User: The target is the Escherichia coli outer membrane protein PgaA, or possibly one domain of it: MPTRSESERYAIADRALAQYAALEILWHDNPDRTAQYQRIQVDHLGALLTRDRYKDVISHYQRLKKTGQIIPPWGQYWVASAYLKDHQPKKAQSIMTELFYHKETIARIYPMKNLRISFTATWRVKIIRAR
The starting design is a 93-residue minibinder: MSRLMEYLLDENADPSNAVELLRAIGKERIRRIVAREFREQGWPVSDSEISDDMLFDFLTFLASYERRHGVRVTSEEDVAEVAREFVRLVGEL
How does it sit?

Reply: The structures and the effects of changes all come from computation, with no experiment behind them. The binder's second helix lies along the target helix carrying Ala18, Ala22, Ile25 and Leu26. Its fourth helix reaches from that surface across to the target's Phe119 and Trp123, while its fifth helix and a loop cover the target's Trp123 and Ile127. Polar contacts involve the target's Arg15, Trp27, Asp29, Asn30 and Arg33.

User: What does glutamate in place of the binder's Asp53 do?

Reply: Asp53, in the fourth helix, hydrogen-bonds to the target's Trp27 and forms a salt bridge with its Arg33. The design ranks lower, so the start remains the running best. Glutamate keeps the salt bridge and touches the target's Phe119, but loses the bond to Trp27. Its extra carbon probably puts the carboxylate out of position to serve both partners.

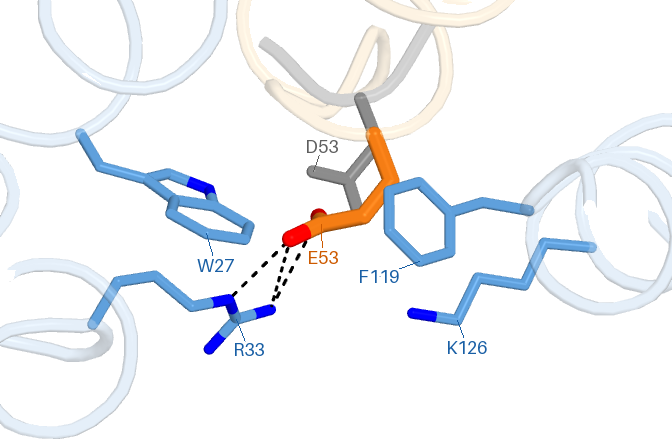
Glutamate in place of Asp53 near the target's Trp27, Arg33 and Phe119, with the old side chain gray, the new one orange and target residues blue. Only one of the repeated predictions is pictured each time, with dashes for its possible hydrogen bonds; the description keeps to bonds found in a majority of the models.

User: And tyrosine in place of Asp53?

Reply: This puts a ring where the acid meets the target's Trp27 and Arg33. It ranks far lower, with no reliable placement on the target. Tyrosine cannot form the salt bridge, and is probably too bulky here.

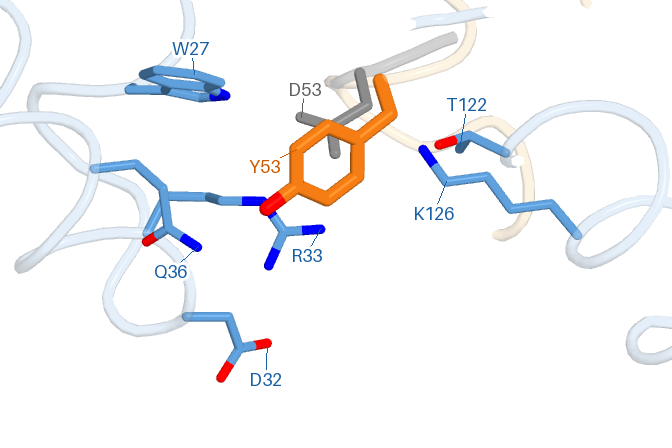
Tyrosine in place of Asp53, laid onto the earlier pose near the target's Trp27 and Arg33.

User: What about tyrosine in place of the binder's Leu22?

Reply: Leu22, in the second helix, rests against the target's Ala22, Ile25 and Leu26. The design falls far down the ranking, and its docking becomes uncertain. A long, hydroxyl-tipped ring likely fits this nonpolar patch poorly.

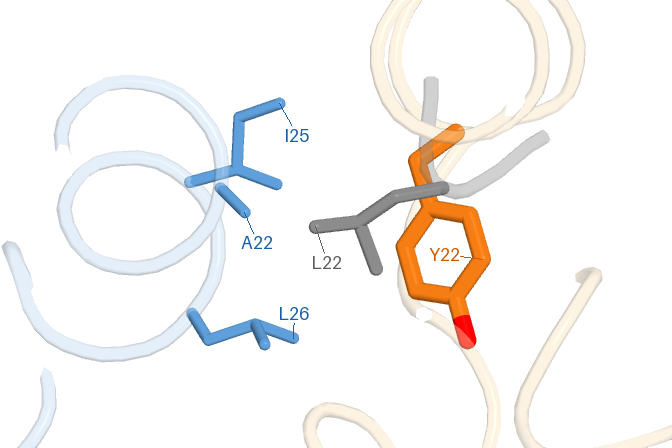
Tyrosine in place of Leu22, beside the target's Ala22, Ile25 and Leu26.

User: How does serine in place of the binder's Phe56 fare?

Reply: From the fourth helix, Phe56 touches the target's Gln19, Ala22, Leu23, Leu26 and Ile117. Serine ranks far lower and yields no trustworthy complex. Removing the ring presumably leaves a hollow in the middle of the hydrophobic interface.

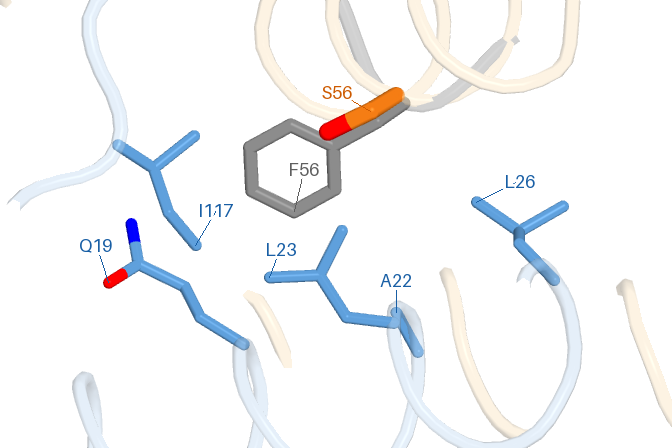
Serine in place of Phe56, laid onto the earlier pose among the target's Ala22, Leu23, Leu26 and Ile117.

User: And proline in place of the binder's Glu11?

Reply: Glu11 sits in a loop and makes a backbone hydrogen bond with the target's Arg15. The ranking is about the same, and the change is not kept. Proline only grazes Arg15, suggesting that this particular bond is dispensable.

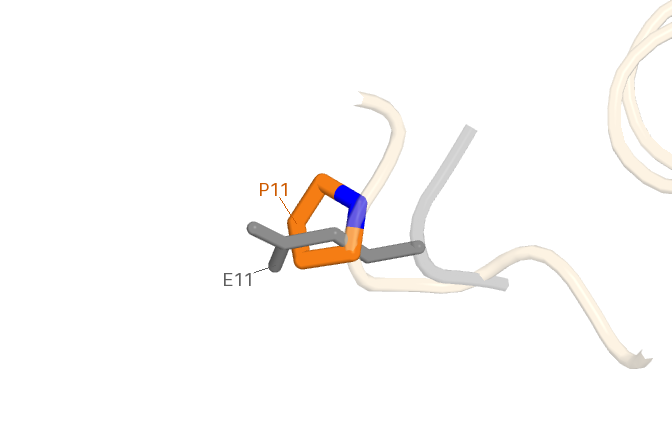
Proline in place of Glu11, with no target residue close enough to draw.

User: What happens with methionine in place of the binder's Val19?

Reply: Val19, in the second helix, lies against the target's Ala18 and Ala22. This design ranks far lower, with no dependable binding arrangement predicted. Alanines let two helices approach closely, so there may be no room for a long side chain.

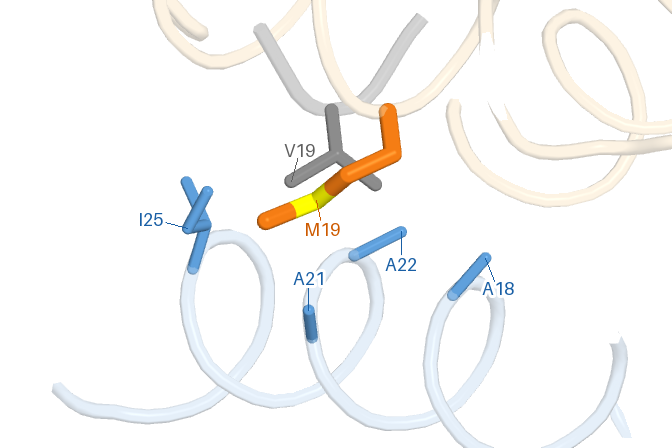
Methionine in place of Val19, facing the target's Ala18, Ala21, Ala22 and Ile25.

User: What about tyrosine in place of the binder's Trp43?

Reply: Trp43 reaches from a loop to the target's Ile127 and Arg131. The design ranks higher and becomes the running best. Tyrosine keeps both contacts and adds a hydrogen bond to Arg131, while the binder's Val19 picks up the target's Ala21. The likely benefit is a ring that still covers the isoleucine while offering the arginine a polar partner.

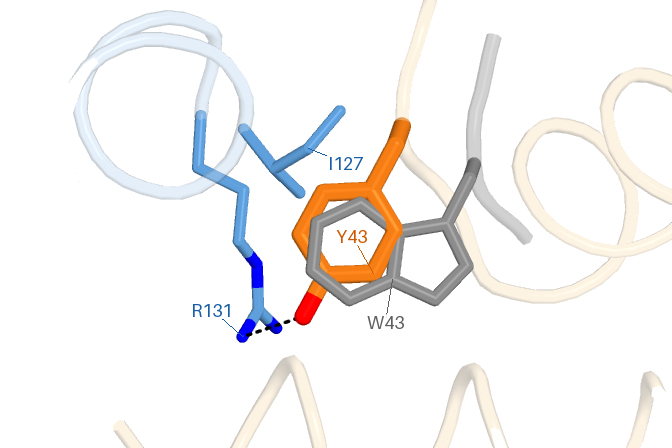
Tyrosine in place of Trp43, beside the target's Ile127 and Arg131.

User: With Tyr43 carried forward, what does serine in place of the binder's Lys27 do?

Reply: Lys27, in the third helix, lies against the target's Leu26, hydrogen-bonds to that residue's backbone and forms a salt bridge with the target's Asp29. Serine ranks far below the running best, and the binder has no convincing position. It probably lacks both the reach and the charge needed here.

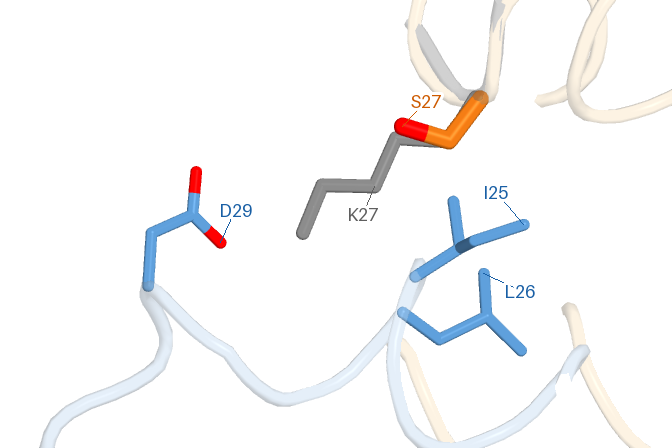
Serine in place of Lys27, laid onto the earlier pose near the target's Leu26 and Asp29.

User: And isoleucine in place of the binder's Leu22?

Reply: This swaps isomers against the target's Ala22, Ile25 and Leu26. The result ranks far lower, without a credible docked structure. Isoleucine is similarly hydrophobic but branches nearer the backbone. Together with the tyrosine result, that suggests the site depends on leucine's shape.

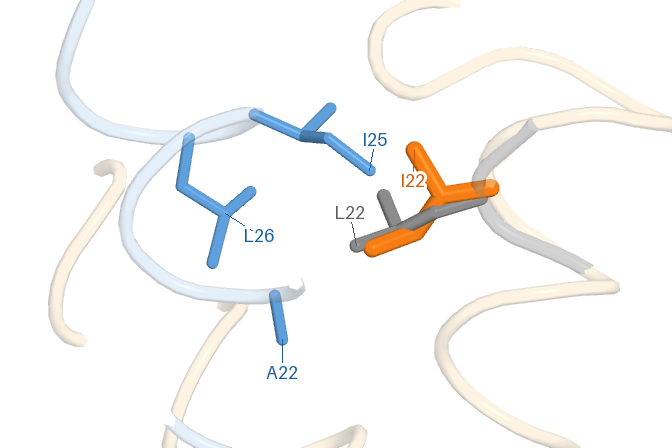
Isoleucine in place of Leu22, laid onto the earlier pose beside the target's Ala22, Ile25 and Leu26.

User: How about glutamine in place of the binder's Leu9?

Reply: Leu9, in the first helix, only brushes the target's Arg116. The design ranks far higher and takes over as the running best. Glutamine makes just as little contact, but the neighboring loop changes partners: the binder's Asp10 and Ala13 now make backbone hydrogen bonds with the target's Arg15, replacing the one from Glu11. The gain may come indirectly from a better-seated loop, since glutamine's own contacts do not explain it.

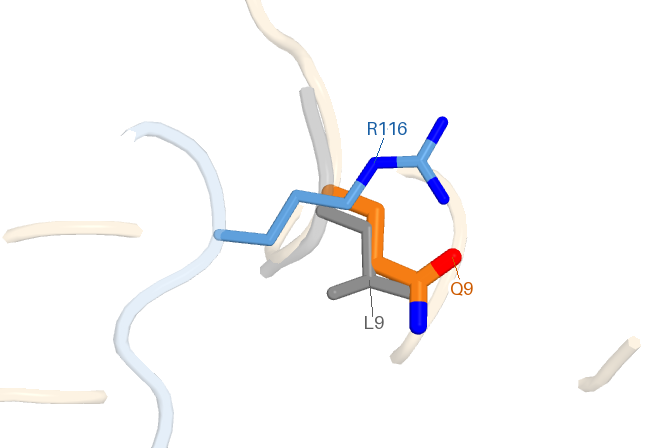
Glutamine in place of Leu9, near the target's Arg116.

User: Building on Gln9 and Tyr43, what does glycine in place of the binder's Ala24 do?

Reply: Ala24, in the second helix, has no lasting contact with the target. The change ranks far lower. Glycine makes no steady contact either, and the binder's Phe56 loses touch with the target's Ala22. Glycine's flexibility may loosen the helix and disturb the interface from a distance.

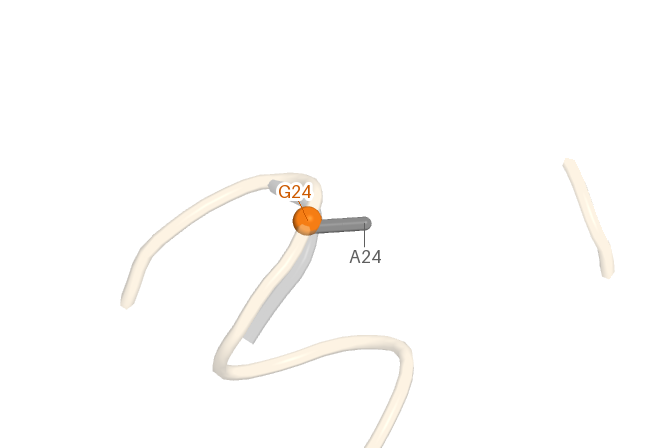
Glycine in place of Ala24, with no target residue close enough to draw.

User: And threonine in place of the binder's Ser16?

Reply: Ser16, also in the second helix, skims the target's Ala18. The ranking is essentially unchanged, so serine stays. Threonine's contact is equally faint, and its extra methyl group seems to matter little.

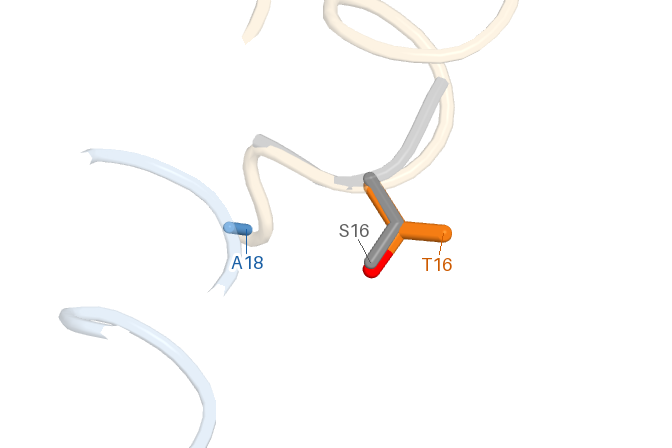
Threonine in place of Ser16, near the target's Ala18.

User: What about phenylalanine in place of the binder's Asp57?

Reply: In the running best, this fourth-helix aspartate nestles against the target's Ser118, Phe119 and Trp123. It hydrogen-bonds to Trp123 and to the backbone of the target's Phe119 and Thr120. Phenylalanine ranks far lower. It retains only the Phe119 contact, and the binder's Val19, Asp53 and Phe56 also lose contacts. Despite its aromatic neighbors, the site appears to need a compact hydrogen-bond acceptor.

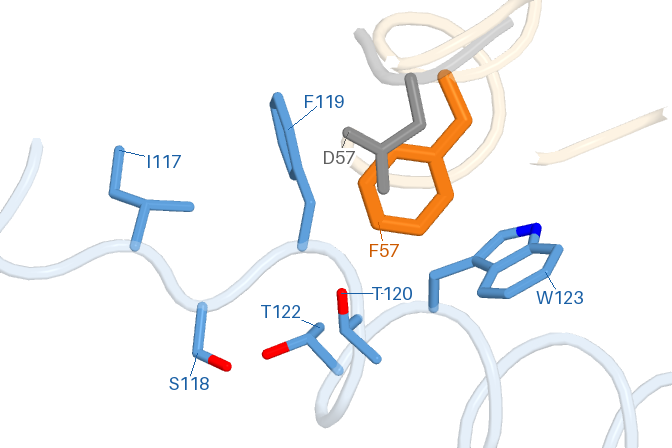
Phenylalanine in place of Asp57, among the target's Ser118, Phe119, Thr120 and Trp123.

User: And tyrosine in place of Asp57?

Reply: Here a ring bearing a hydroxyl replaces the acid bonded to the target's Phe119, Thr120 and Trp123. It too ranks far lower. Tyrosine finds no stable contact and the binder shifts, with its Phe38 and Tyr43 leaving the target's Ile127 and its Val19 leaving the target's Ala18. A hydroxyl at the end of a ring probably cannot sit where the short carboxylate does.

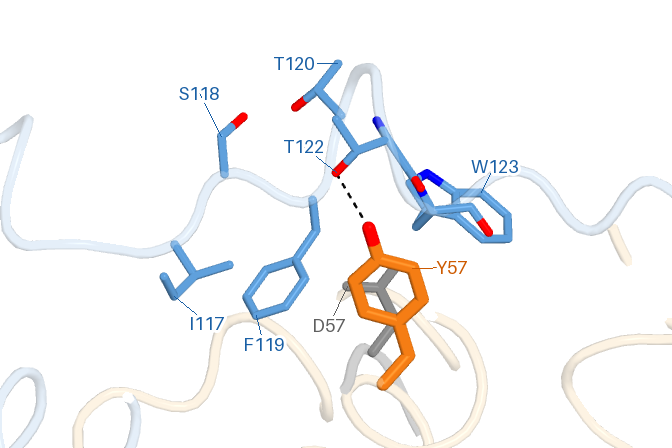
Tyrosine in place of Asp57, near the target's Ser118, Phe119, Thr120 and Trp123.

User: How does leucine in place of the binder's Lys27 fare?

Reply: The lysine supplies nonpolar contact and a hydrogen bond at the target's Leu26, plus the salt bridge to its Asp29. With leucine the design ranks far lower and cannot be placed with confidence. Since serine fares similarly, the long reach and positive tip are likely what count.

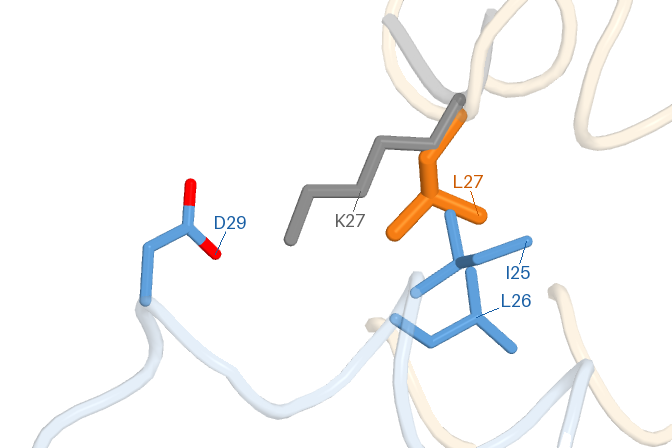
Leucine in place of Lys27, laid onto the earlier pose near the target's Leu26 and Asp29.

User: What about tyrosine in place of the binder's Phe56?

Reply: Phe56 now contacts the target's Gln19, Ala22, Leu23, Leu26, Ile117 and Phe119. The two designs rank about level, and phenylalanine stays. Tyrosine keeps all of these but Gln19, and a backbone bond to the target's Arg15 moves from the binder's Asp10 to Glu11. Set beside serine, this suggests that the ring matters and a hydroxyl is tolerated.

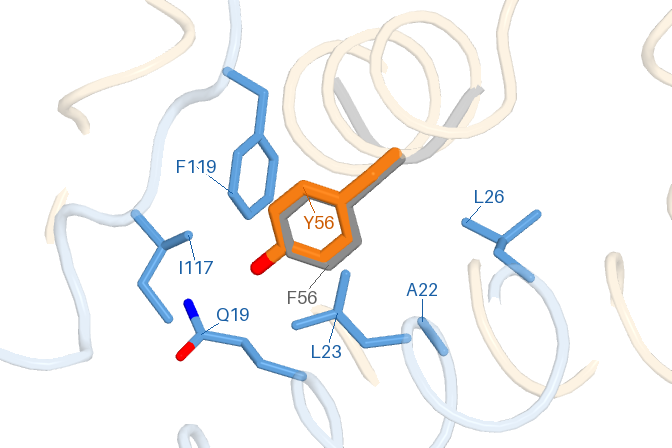
Tyrosine in place of Phe56, among the target's Ala22, Leu23, Leu26, Ile117 and Phe119.

User: And serine in place of the binder's Asp52?

Reply: Asp52, in the fourth helix, touches the target's Leu26 and hydrogen-bonds to its Asn30, while lying near the like charge of its Asp29. The design ranks lower. Serine removes that charge pairing, still touches Leu26 and bonds to its backbone. However, the Asn30 bond disappears, as does the bond from the binder's Lys27 to the Leu26 backbone. Those losses may outweigh any relief from repulsion.

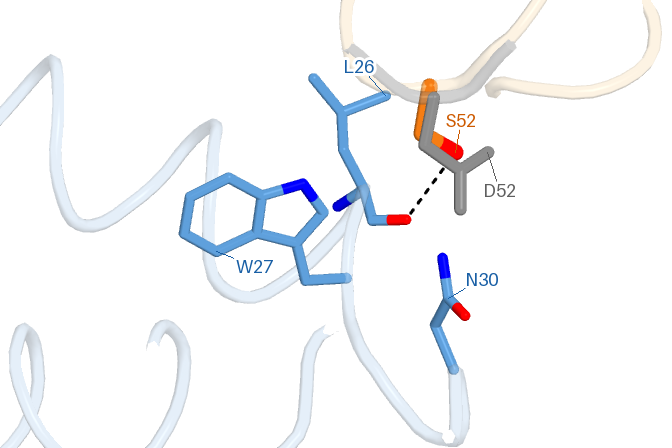
Serine in place of Asp52, near the target's Leu26, Trp27 and Asn30.

User: What does threonine in place of the binder's Val19 do?

Reply: In the running best, Val19 rests on the target's Ala18. Threonine ranks about the same and is not adopted. It hydrogen-bonds to the Ala18 backbone and touches the target's Ala21 and Ala22, while the binder's Ala13 loses its bond to the target's Arg15. Threonine is close to valine in shape and methionine is much longer, so size seems to matter more here than polarity.

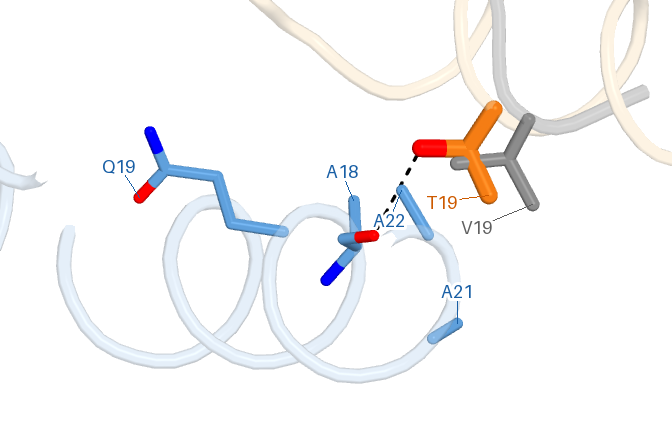
Threonine in place of Val19, facing the target's Ala18, Ala21 and Ala22.

User: Which design is best overall?

Reply: The one with glutamine in place of Leu9 and tyrosine in place of Trp43. It ranks far higher than the start, and its interface is predicted with confidence.
Its sequence is: MSRLMEYLQDENADPSNAVELLRAIGKERIRRIVAREFREQGYPVSDSEISDDMLFDFLTFLASYERRHGVRVTSEEDVAEVAREFVRLVGEL

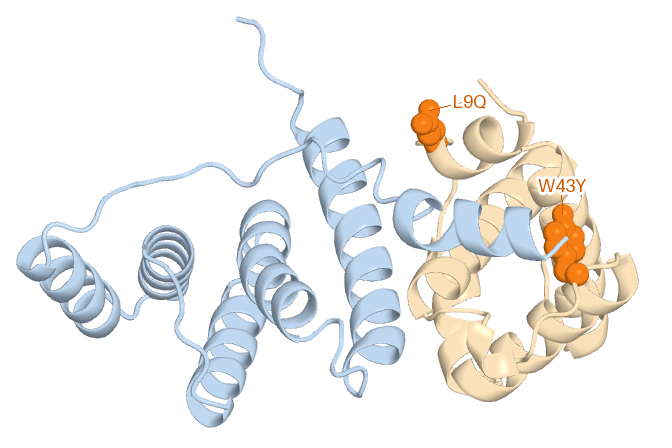
The whole final complex, with the target pale blue, the binder pale orange and the side chains that differ from the start as orange spheres.

User: What does this target want from a binder?

Reply: The predictions favor a closely fitted hydrophobic center. That means an aromatic ring at binder position 56, between the target's Leu23, Leu26 and Ile117, leucine at 22 against the target's Ile25 and Leu26, and a small branched residue at 19 facing the target's Ala18.

Around that center, they favor precisely placed polar groups: lysine at 27 for the target's Asp29, aspartate at 52 for its Asn30, aspartate at 53 for its Trp27 and Arg33, and aspartate at 57 for its Trp123 and the nearby backbone. At the edges, they prefer tyrosine at 43, beside the target's Ile127 and Arg131, and glutamine at 9, which accompanies a loop bonded to the target's Arg15.

They disfavor rings at binder positions 22, 53 and 57, and even modest reshaping at 22 or 53. The other things to avoid are a long side chain at 19, glycine at 24, and giving up the charge at 27 or the ring at 56.